Client: What is the target, and where is the site?

Consultant: It is a bacterial DUF1795 domain-containing protein. The site combines a sheet of strands, a neighbouring helical surface and several loops. All structures and binding outcomes here are computed, not measured.

Client: These are the sequences.

Target: MLRRLVVASLAGVLAACGGQSGSSATTPTPSASPYVATESGFSAVFPATPAKQTQKVNQPGINADLTLYTATTNDEQVIVGYEPLPLAPQQSEIQSRLDAGVAGSASNTNGTVLSKSNTTFLGQPAEDAVIQAQGAVVHERIVFFGAKLYIFEGITRTTDAKHPAYDTVLATFKTL

Starting minibinder: DDDDDDDLARRREAAQNEMRDEFLKLLKKNDDDDDDESWLQLIAQYAILFAFFQILVEEEAEQ

The two are predicted to dock like this:
Amino acid sequence: MLRRLVVASLAGVLAACGGQSGSSATTPTPSASPYVATESGFSAVFPATPAKQTQKVNQPGINADLTLYTATTNDEQVIVGYEPLPLAPQQSEIQSRLDAGVAGSASNTNGTVLSKSNTTFLGQPAEDAVIQAQGAVVHERIVFFGAKLYIFEGITRTTDAKHPAYDTVLATFKTL
Amino acid sequence: DDDDDDDLARRREAAQNEMRDEFLKLLKKNDDDDDDESWLQLIAQYAILFAFFQILVEEEAEQ
Repeated sequence: MLRRLVVASLAGVLAACGGQSGSSATTPTPSASPYVATESGFSAVFPATPAKQTQKVNQPGINADLTLYTATTNDEQVIVGYEPLPLAPQQSEIQSRLDAGVAGSASNTNGTVLSKSNTTFLGQPAEDAVIQAQGAVVHERIVFFGAKLYIFEGITRTTDAKHPAYDTVLATFKTL
Repeated sequence: DDDDDDDLARRREAAQNEMRDEFLKLLKKNDDDDDDESWLQLIAQYAILFAFFQILVEEEAEQ
């Protein structure tokens, strides 16, 4: 059944990797140009031009368009996800929403949260998690900037694998 | 009446279960095709979608 847009998103995934055989070095010079995601209110340095795609969430009581920016290297995939909210969460609500996001990722992939920590990202409360899911490792950060929700993911094959693209996106991320 | 709230929660749970079932089905199909790059992409996309979905459900419930 395609009413959930799940199958359509799979087809878009394969197109992101076409033709790029000699991937750039994972340790670029500091002069690498940021990708500017004007519609999603951020810029960040990706290891290659990210594929931008919109995913629809049409669920009972929820109708949202998520914007995903995906880049792939040899053994790492990095995603920045964005959703505008109708209202900024109240400060008392932020922690439970961060926890819900991590729990959603873990439980629905039959995954296990290996570690979880609260942190600060560009002056805002954020939550980091490492989730082992289906033979892969999901590195995740969730943060709100007012009424803008951002989720960052770096996917690796093992817990020991390095994730320099994920680290670089986070280190260079700026709101516009 | 309590029945309206229970119905909305049940429909959301069913939709989430449907999404999870589709993820697992696609993952098994990918394993049969021996495509390791697609495996990582599937996990990445669905993990982030489930995170967004659960946050949006939480926002709706708290109003």

How do the two fit together?

Consultant: The binder's second helix supplies most of the interface, placing Ile48, Phe52 and Ile55 against the target's sheet. Its first helix reaches the target's Pro60, Asn108 and Gln134. Each step is compared with the template, the best design so far, which begins as this sequence.

Client: What does p.Gln16Arg + p.Ile48Leu + p.Glu58Lys do?

Consultant: Little change is expected, so the template stays. Leu48 keeps isoleucine's hydrophobic seat against the target's Leu68, Ile79 and Ile151, and also reaches Gly81. Arg16 adds a hydrogen bond to the target's Asn108, while Lys58 stays beside its Arg97 despite the reversed charge.

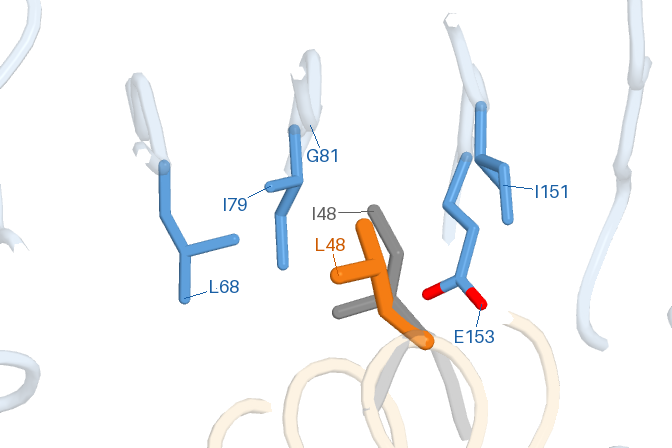
The p.Ile48Leu replacement beside target Leu68, Ile79 and Ile151, with the old side chain gray, the new one orange and target residues blue. Dashes in these pictures mark polar contacts in a single prediction; the discussion ignores those that don't recur across predictions.

Client: And p.Arg20Lys + p.Leu24Phe + p.Phe52Ala?

Consultant: The predicted effect is neutral, and nothing carries forward. Phe52 covers a broad target patch including Leu66, Tyr82, Leu149 and Ile151, of which alanine retains only Leu66. Lys20 loses the hydrogen bond to the target's Asn110. Phe24 settles against its Thr109, Asn110 and Gln134, which may compensate.

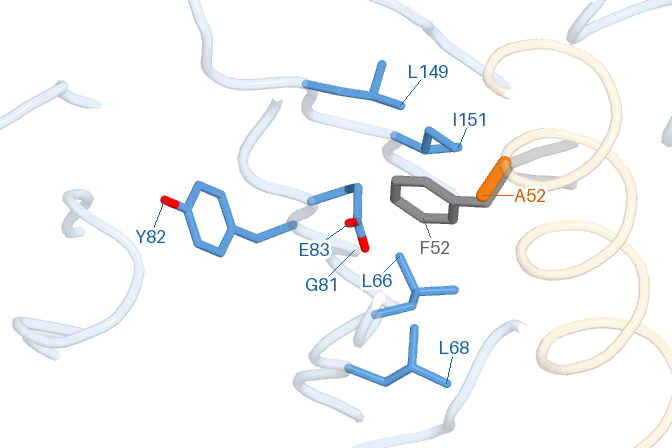
The p.Phe52Ala replacement near target Leu66, Tyr82, Leu149 and Ile151.

Client: How does p.Phe23Ile + p.Phe50Leu fare?

Consultant: It is expected to hurt greatly. Both binder rings rest on the target's Thr109, and neither replacement reaches it. Ile23 also loses the target's Gln134, as does the binder's Leu27. The smaller side chains probably leave this corner underfilled, though their shares of the loss are unknown.

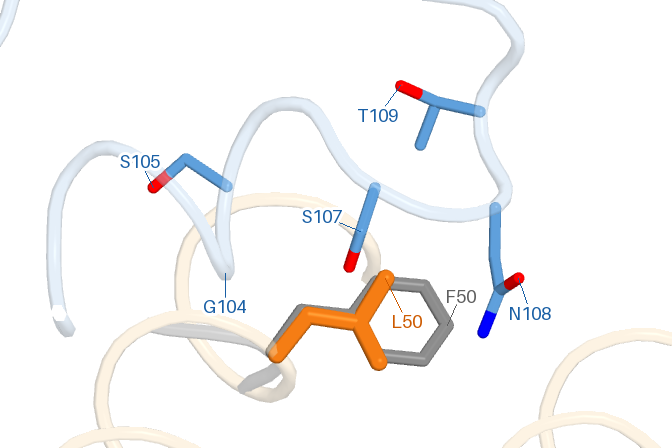
The p.Phe50Leu replacement near target Asn108 and Thr109.

Client: What about p.Ile48Leu + p.Glu62Asp?

Consultant: Predicted binding stays about level, and the template stands. Leu48 again fits the same hydrophobic patch. The shorter Asp62 gives up a hydrogen bond to the target's Ser96 but keeps the salt bridge with its Arg97, along with the like-charge approach to its Glu93.

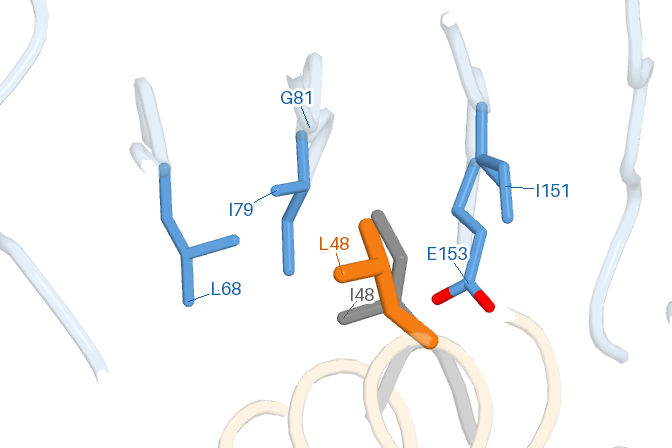
The p.Ile48Leu replacement with target Leu68, Ile79, Gly81, Ile151 and Glu153.

Client: What comes of p.Trp39Asp + p.Phe50Met?

Consultant: No real difference is expected, so neither is kept. Asp39 abandons tryptophan's hydrogen bond to the backbone of the target's Gln134. Met50 touches the target's Asn108 but misses Thr109, just as leucine does. That tolerance points toward position 23 as the larger problem in the earlier pair.

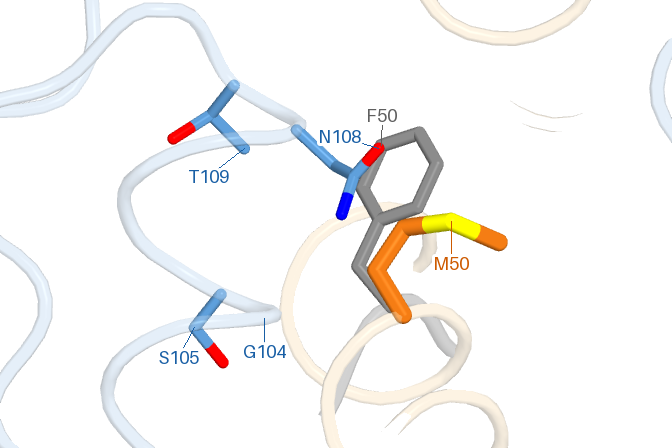
The p.Phe50Met replacement beside target Gly104, Asn108 and Thr109.

Client: And p.Phe23Ala + p.Leu40Ile + p.Ile43Thr?

Consultant: These should hurt badly, according to the predictions. Ala23 is too short for the target's Thr109 and Gln134, and the smaller, polar Thr43 only grazes its Gln134 and Ala136. Ile40 preserves leucine's contacts with the target's Ile155 and Arg157, so the other replacements are likelier causes.

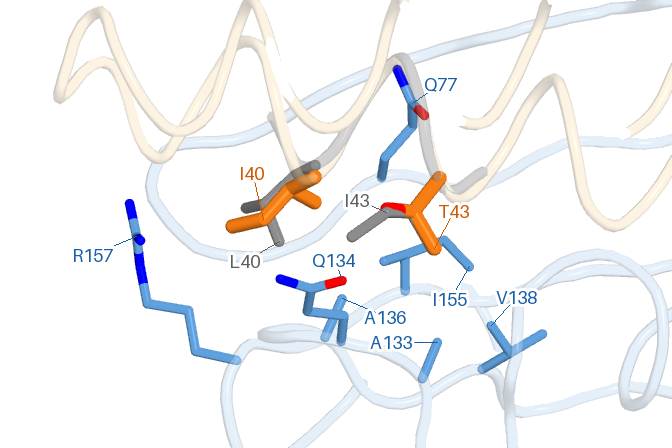
The p.Leu40Ile + p.Ile43Thr replacements near target Gln134, Ala136, Ile155 and Arg157.

Client: What happens with p.Arg11Phe + p.Phe23Trp?

Consultant: Expect this pair to hurt substantially. Phe11 still meets the target's Pro60, and Trp23 still meets its Thr109 and Gln134. However, the binder's Leu27 loses contact with that glutamine, and its Trp39 loses the hydrogen bond there. The bulkier ring may displace its neighbours, suggesting that position 23 needs a particular shape.

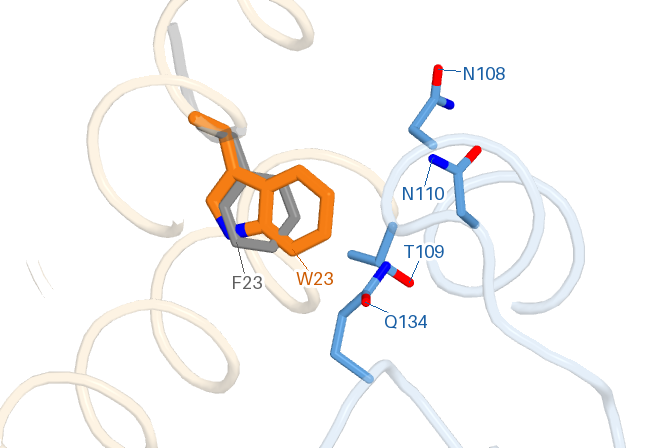
The p.Phe23Trp replacement beside target Thr109, Asn110 and Gln134.

Client: How about p.Ile43Val + p.Phe52Ile + p.Leu56Pro?

Consultant: The combination is expected to hurt. Val43 makes only faint contact around the target's Gln134, Ile52 covers less of the sheet, and Pro56 trades the target's Ile62 for Arg97. Proline lacks the backbone NH that sustains a helix, so distortion could explain why the binder's Ile48 and Ile55 also lose contacts.

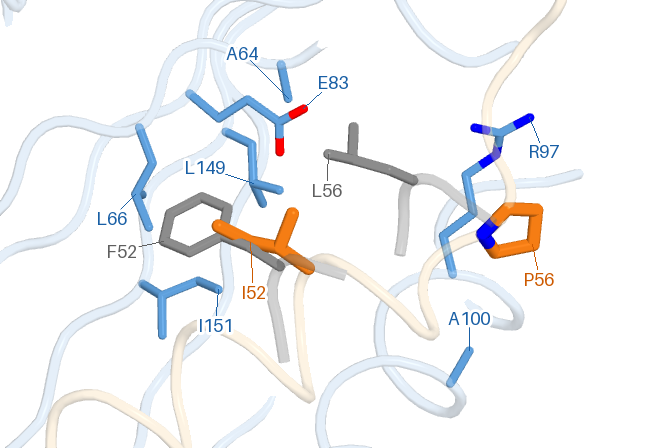
The p.Phe52Ile + p.Leu56Pro replacements near target Leu66, Glu83, Arg97 and Ile151.

Client: What is the prediction for p.Phe52Trp + p.Gln54Glu?

Consultant: Essentially no change, leaving the template in place. Trp52 shifts from the target's Leu149 and Ile151 toward its Val57 and Ala64, and hydrogen-bonds to its Glu83. Glu54 keeps glutamine's contacts with the target's Ala100 and Gly104. Position 52 appears to accept very different sizes.

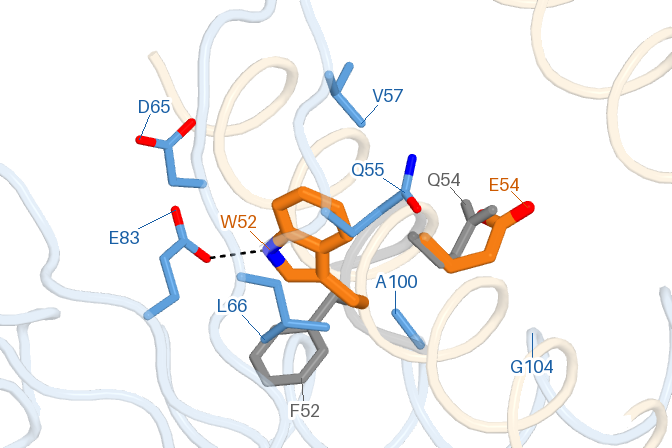
The p.Phe52Trp + p.Gln54Glu replacements with target Val57, Leu66, Glu83, Ala100 and Gly104.

Client: And p.Leu40Asp + p.Gln54Asp?

Consultant: This step is predicted to hurt. Leu40 lies against the target's Ile155 and Arg157, whereas Asp40 hardly engages them and forms no salt bridge. Asp54 retains the target's Ala100 and Gly104. Charge beside a hydrophobic surface may be costly, and aspartate is also a poor helix former.

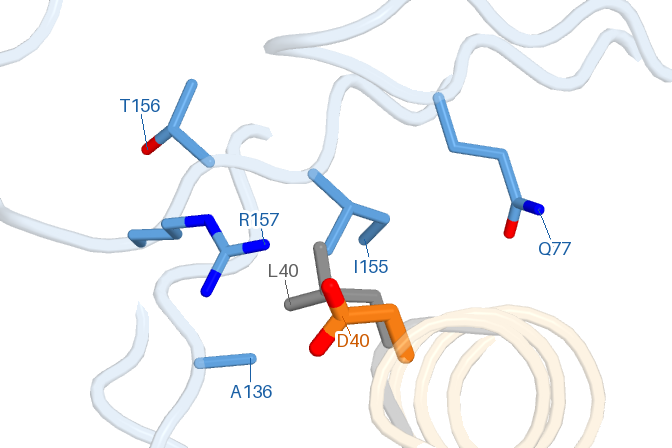
The p.Leu40Asp replacement near target Gln77, Ile155 and Arg157.

Client: What does p.Ala44Ile + p.Ile48Leu + p.Glu59Ala do?

Consultant: It is expected to help, and becomes the template. Ala44 touches the target's Ile79 and Ile155; isoleucine keeps these and extends to Gln77, Glu153 and Gly154. Leu48 stays on the target's Leu68 and Ile151, and Ala59 still meets its Arg97. Since Leu48 appears in neutral steps too, fuller packing at 44 is a plausible explanation, though removing the charge at 59 could contribute.

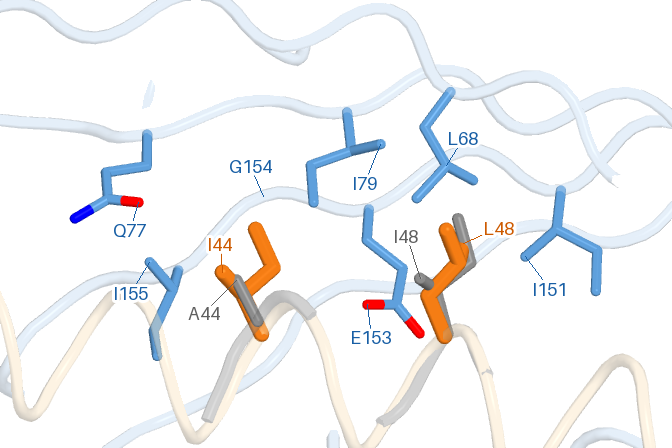
The p.Ala44Ile + p.Ile48Leu replacements against target Leu68, Ile79, Ile151 and Ile155.

Client: On that template, what about p.Glu18Lys + p.Gln41Arg?

Consultant: The expected effect is negligible, so both are dropped. Lys18 loses glutamate's salt bridge with the target's Arg3, outside the main site. Arg41 only brushes the target's Gln77, where glutamine makes firmer contact. Neither interaction seems to carry much weight.

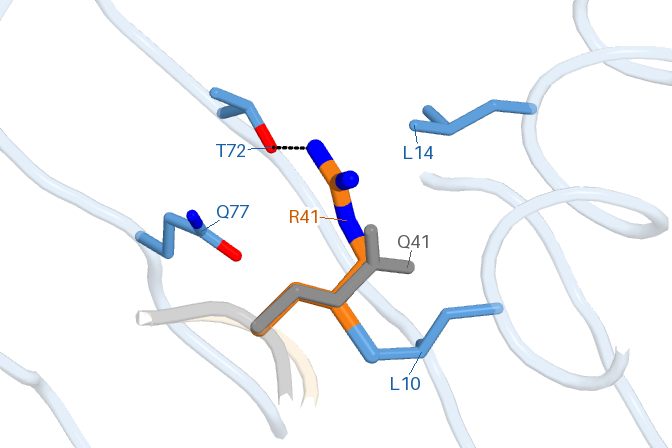
The p.Gln41Arg replacement near target Thr72 and Gln77.

Client: How does p.Leu26Phe + p.Leu40Tyr + p.Leu48Met fare?

Consultant: Together they are expected to hurt. Phe26 scarcely reaches the target, while Tyr40 adds contact with its Ala136 and a hydrogen bond to its Arg157. Met48 exchanges the target's Leu68 for Ile79 and Gly81, and the binder's Ala47 loses the target's Val138. The helix may sit less well, but the contacts give no clear explanation.

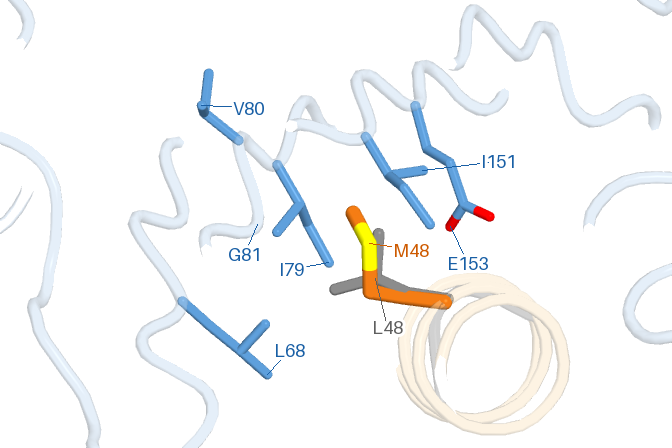
The p.Leu48Met replacement among target Leu68, Ile79, Gly81 and Ile151.

Client: And p.Gln16Asp + p.Leu49Ile + p.Leu56Trp?

Consultant: The predictions say these hurt. Asp16 hydrogen-bonds to the target's Asn108 but loses glutamine's packing there, and Ile49 loses the target's Gln55. Trp56 keeps the target's Ile62 and hydrogen-bonds to its Glu83, yet the binder's Val57 loses contact with that isoleucine. The new hydrogen bonds may not repay the lost packing.

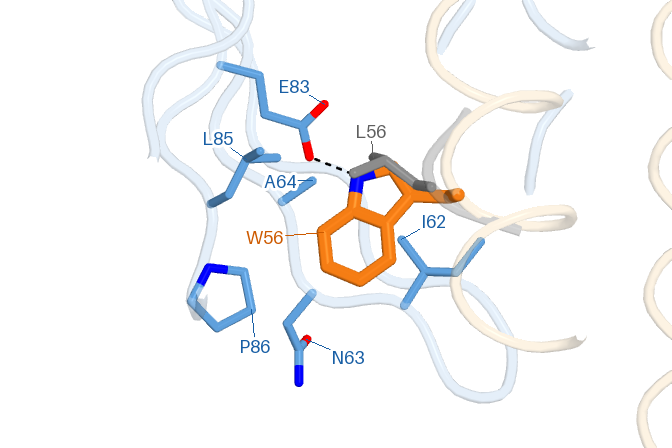
The p.Leu56Trp replacement near target Ile62, Ala64 and Glu83.

Client: What comes of p.Glu37Gln + p.Trp39Arg?

Consultant: This pair is expected to help, and both enter the template. Glu37 bonds to the target's Gln77 through its own backbone. Glutamine, which can donate hydrogen bonds as well as accept them, adds bonds to Gln77 and the backbone of the target's Thr73 and Asn74. Trp39 here rests against the target's Gly135, whereas Arg39 hydrogen-bonds to the backbone of its Gln134. Either replacement could account for the gain.

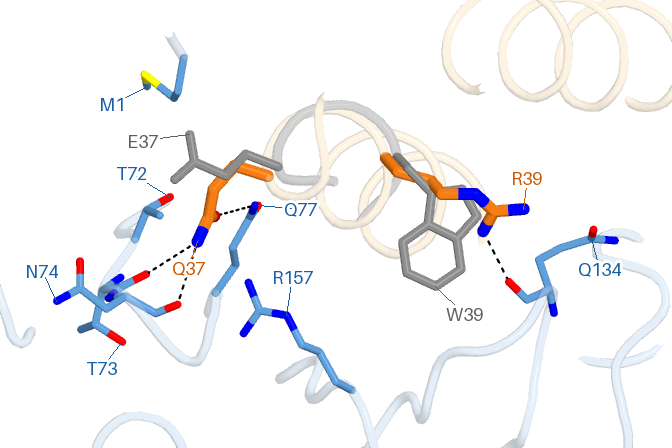
The p.Glu37Gln + p.Trp39Arg replacements with target Thr73, Asn74, Gln77 and Gln134.

Client: What happens with p.Arg20Lys + p.Gln37Asn + p.Phe52Gly?

Consultant: Predicted binding hardly moves, and the template is unchanged. Lys20 swaps a hydrogen bond to the target's Asn108 for bonds to its Ser107 and Asn110. The shorter Asn37 keeps only its backbone bond to the target's Gln77, and Gly52 leaves the ring's patch nearly vacant. The contacts do not explain why these losses cost so little.

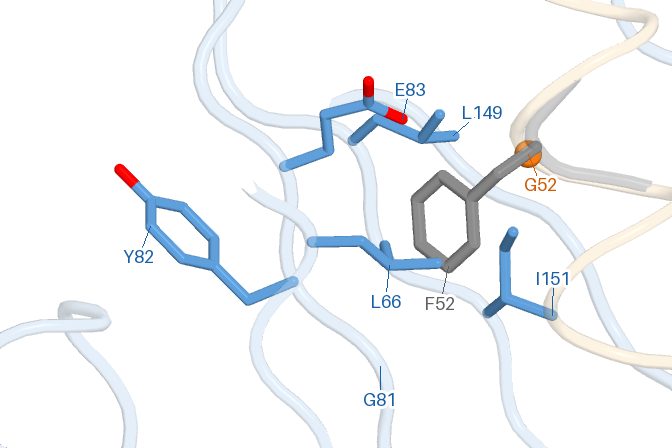
The p.Phe52Gly replacement near target Leu66, Tyr82, Leu149 and Ile151.

Client: And p.Ala15Tyr + p.Leu40Asn + p.Glu62Tyr?

Consultant: They are expected to neither help nor hurt, and are not kept. Tyr15 reaches the target's Val57 and Gln59, going beyond alanine's light touch. Asn40 loses the target's Arg157 but keeps Ile155 and hydrogen-bonds to Gln77, so an uncharged polar residue seems acceptable. Tyr62 keeps the bond to the target's Ser96, shedding both the Arg97 salt bridge and the like-charge approach to Glu93.

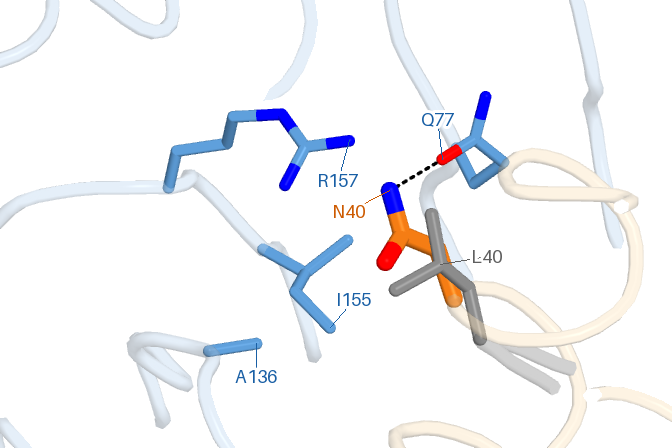
The p.Leu40Asn replacement beside target Gln77, Ile155 and Arg157.

Client: Which design is best overall?

Consultant: The one carrying p.Glu37Gln + p.Trp39Arg + p.Ala44Ile + p.Ile48Leu + p.Glu59Ala. It is predicted to be far better than the start, with a confidently modelled interface.

Final minibinder: DDDDDDDLARRREAAQNEMRDEFLKLLKKNDDDDDDQSRLQLIIQYALLFAFFQILVEAEAEQ

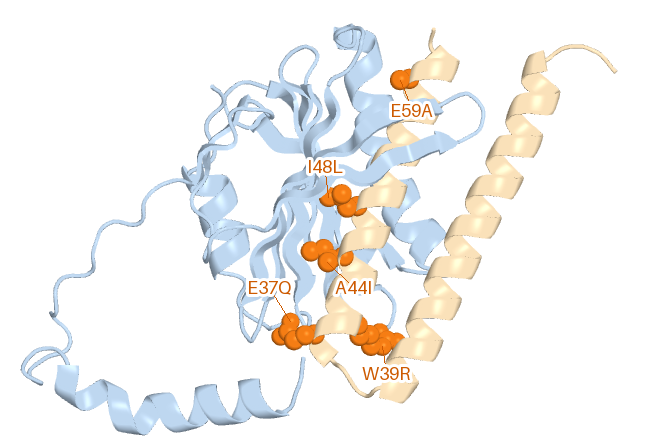
The final complex, with the target pale blue, the binder pale orange and side chains that differ from the start as orange spheres.

Client: So what does this target want from a binder?

Consultant: The predictions favor a helix with a hydrophobic face along the sheet: isoleucine at binder position 44 over the target's Ile79 and Ile155, and leucine or isoleucine at 48 over its Leu68 and Ile151. Binder Ile55 also sits in the modelled core, though it is never varied. Near the target's Gln134, they favor keeping the binder's Phe23 and Ile43, and beside its Ile62, the binder's Leu56.

At the edge, they favor the binder's Gln37 and Arg39 together, offering hydrogen bonds to the target's backbone, although Asn37 is tolerated. Binder positions 52 and 62 look permissive despite their contacts.

The predictions argue most strongly against replacing Phe23, since smaller and larger side chains alike accompany large losses. They also discourage shrinking position 43, aspartate or tyrosine at 40, and proline or tryptophan at 56. Because replacements always come in groups, each single-position preference remains an inference.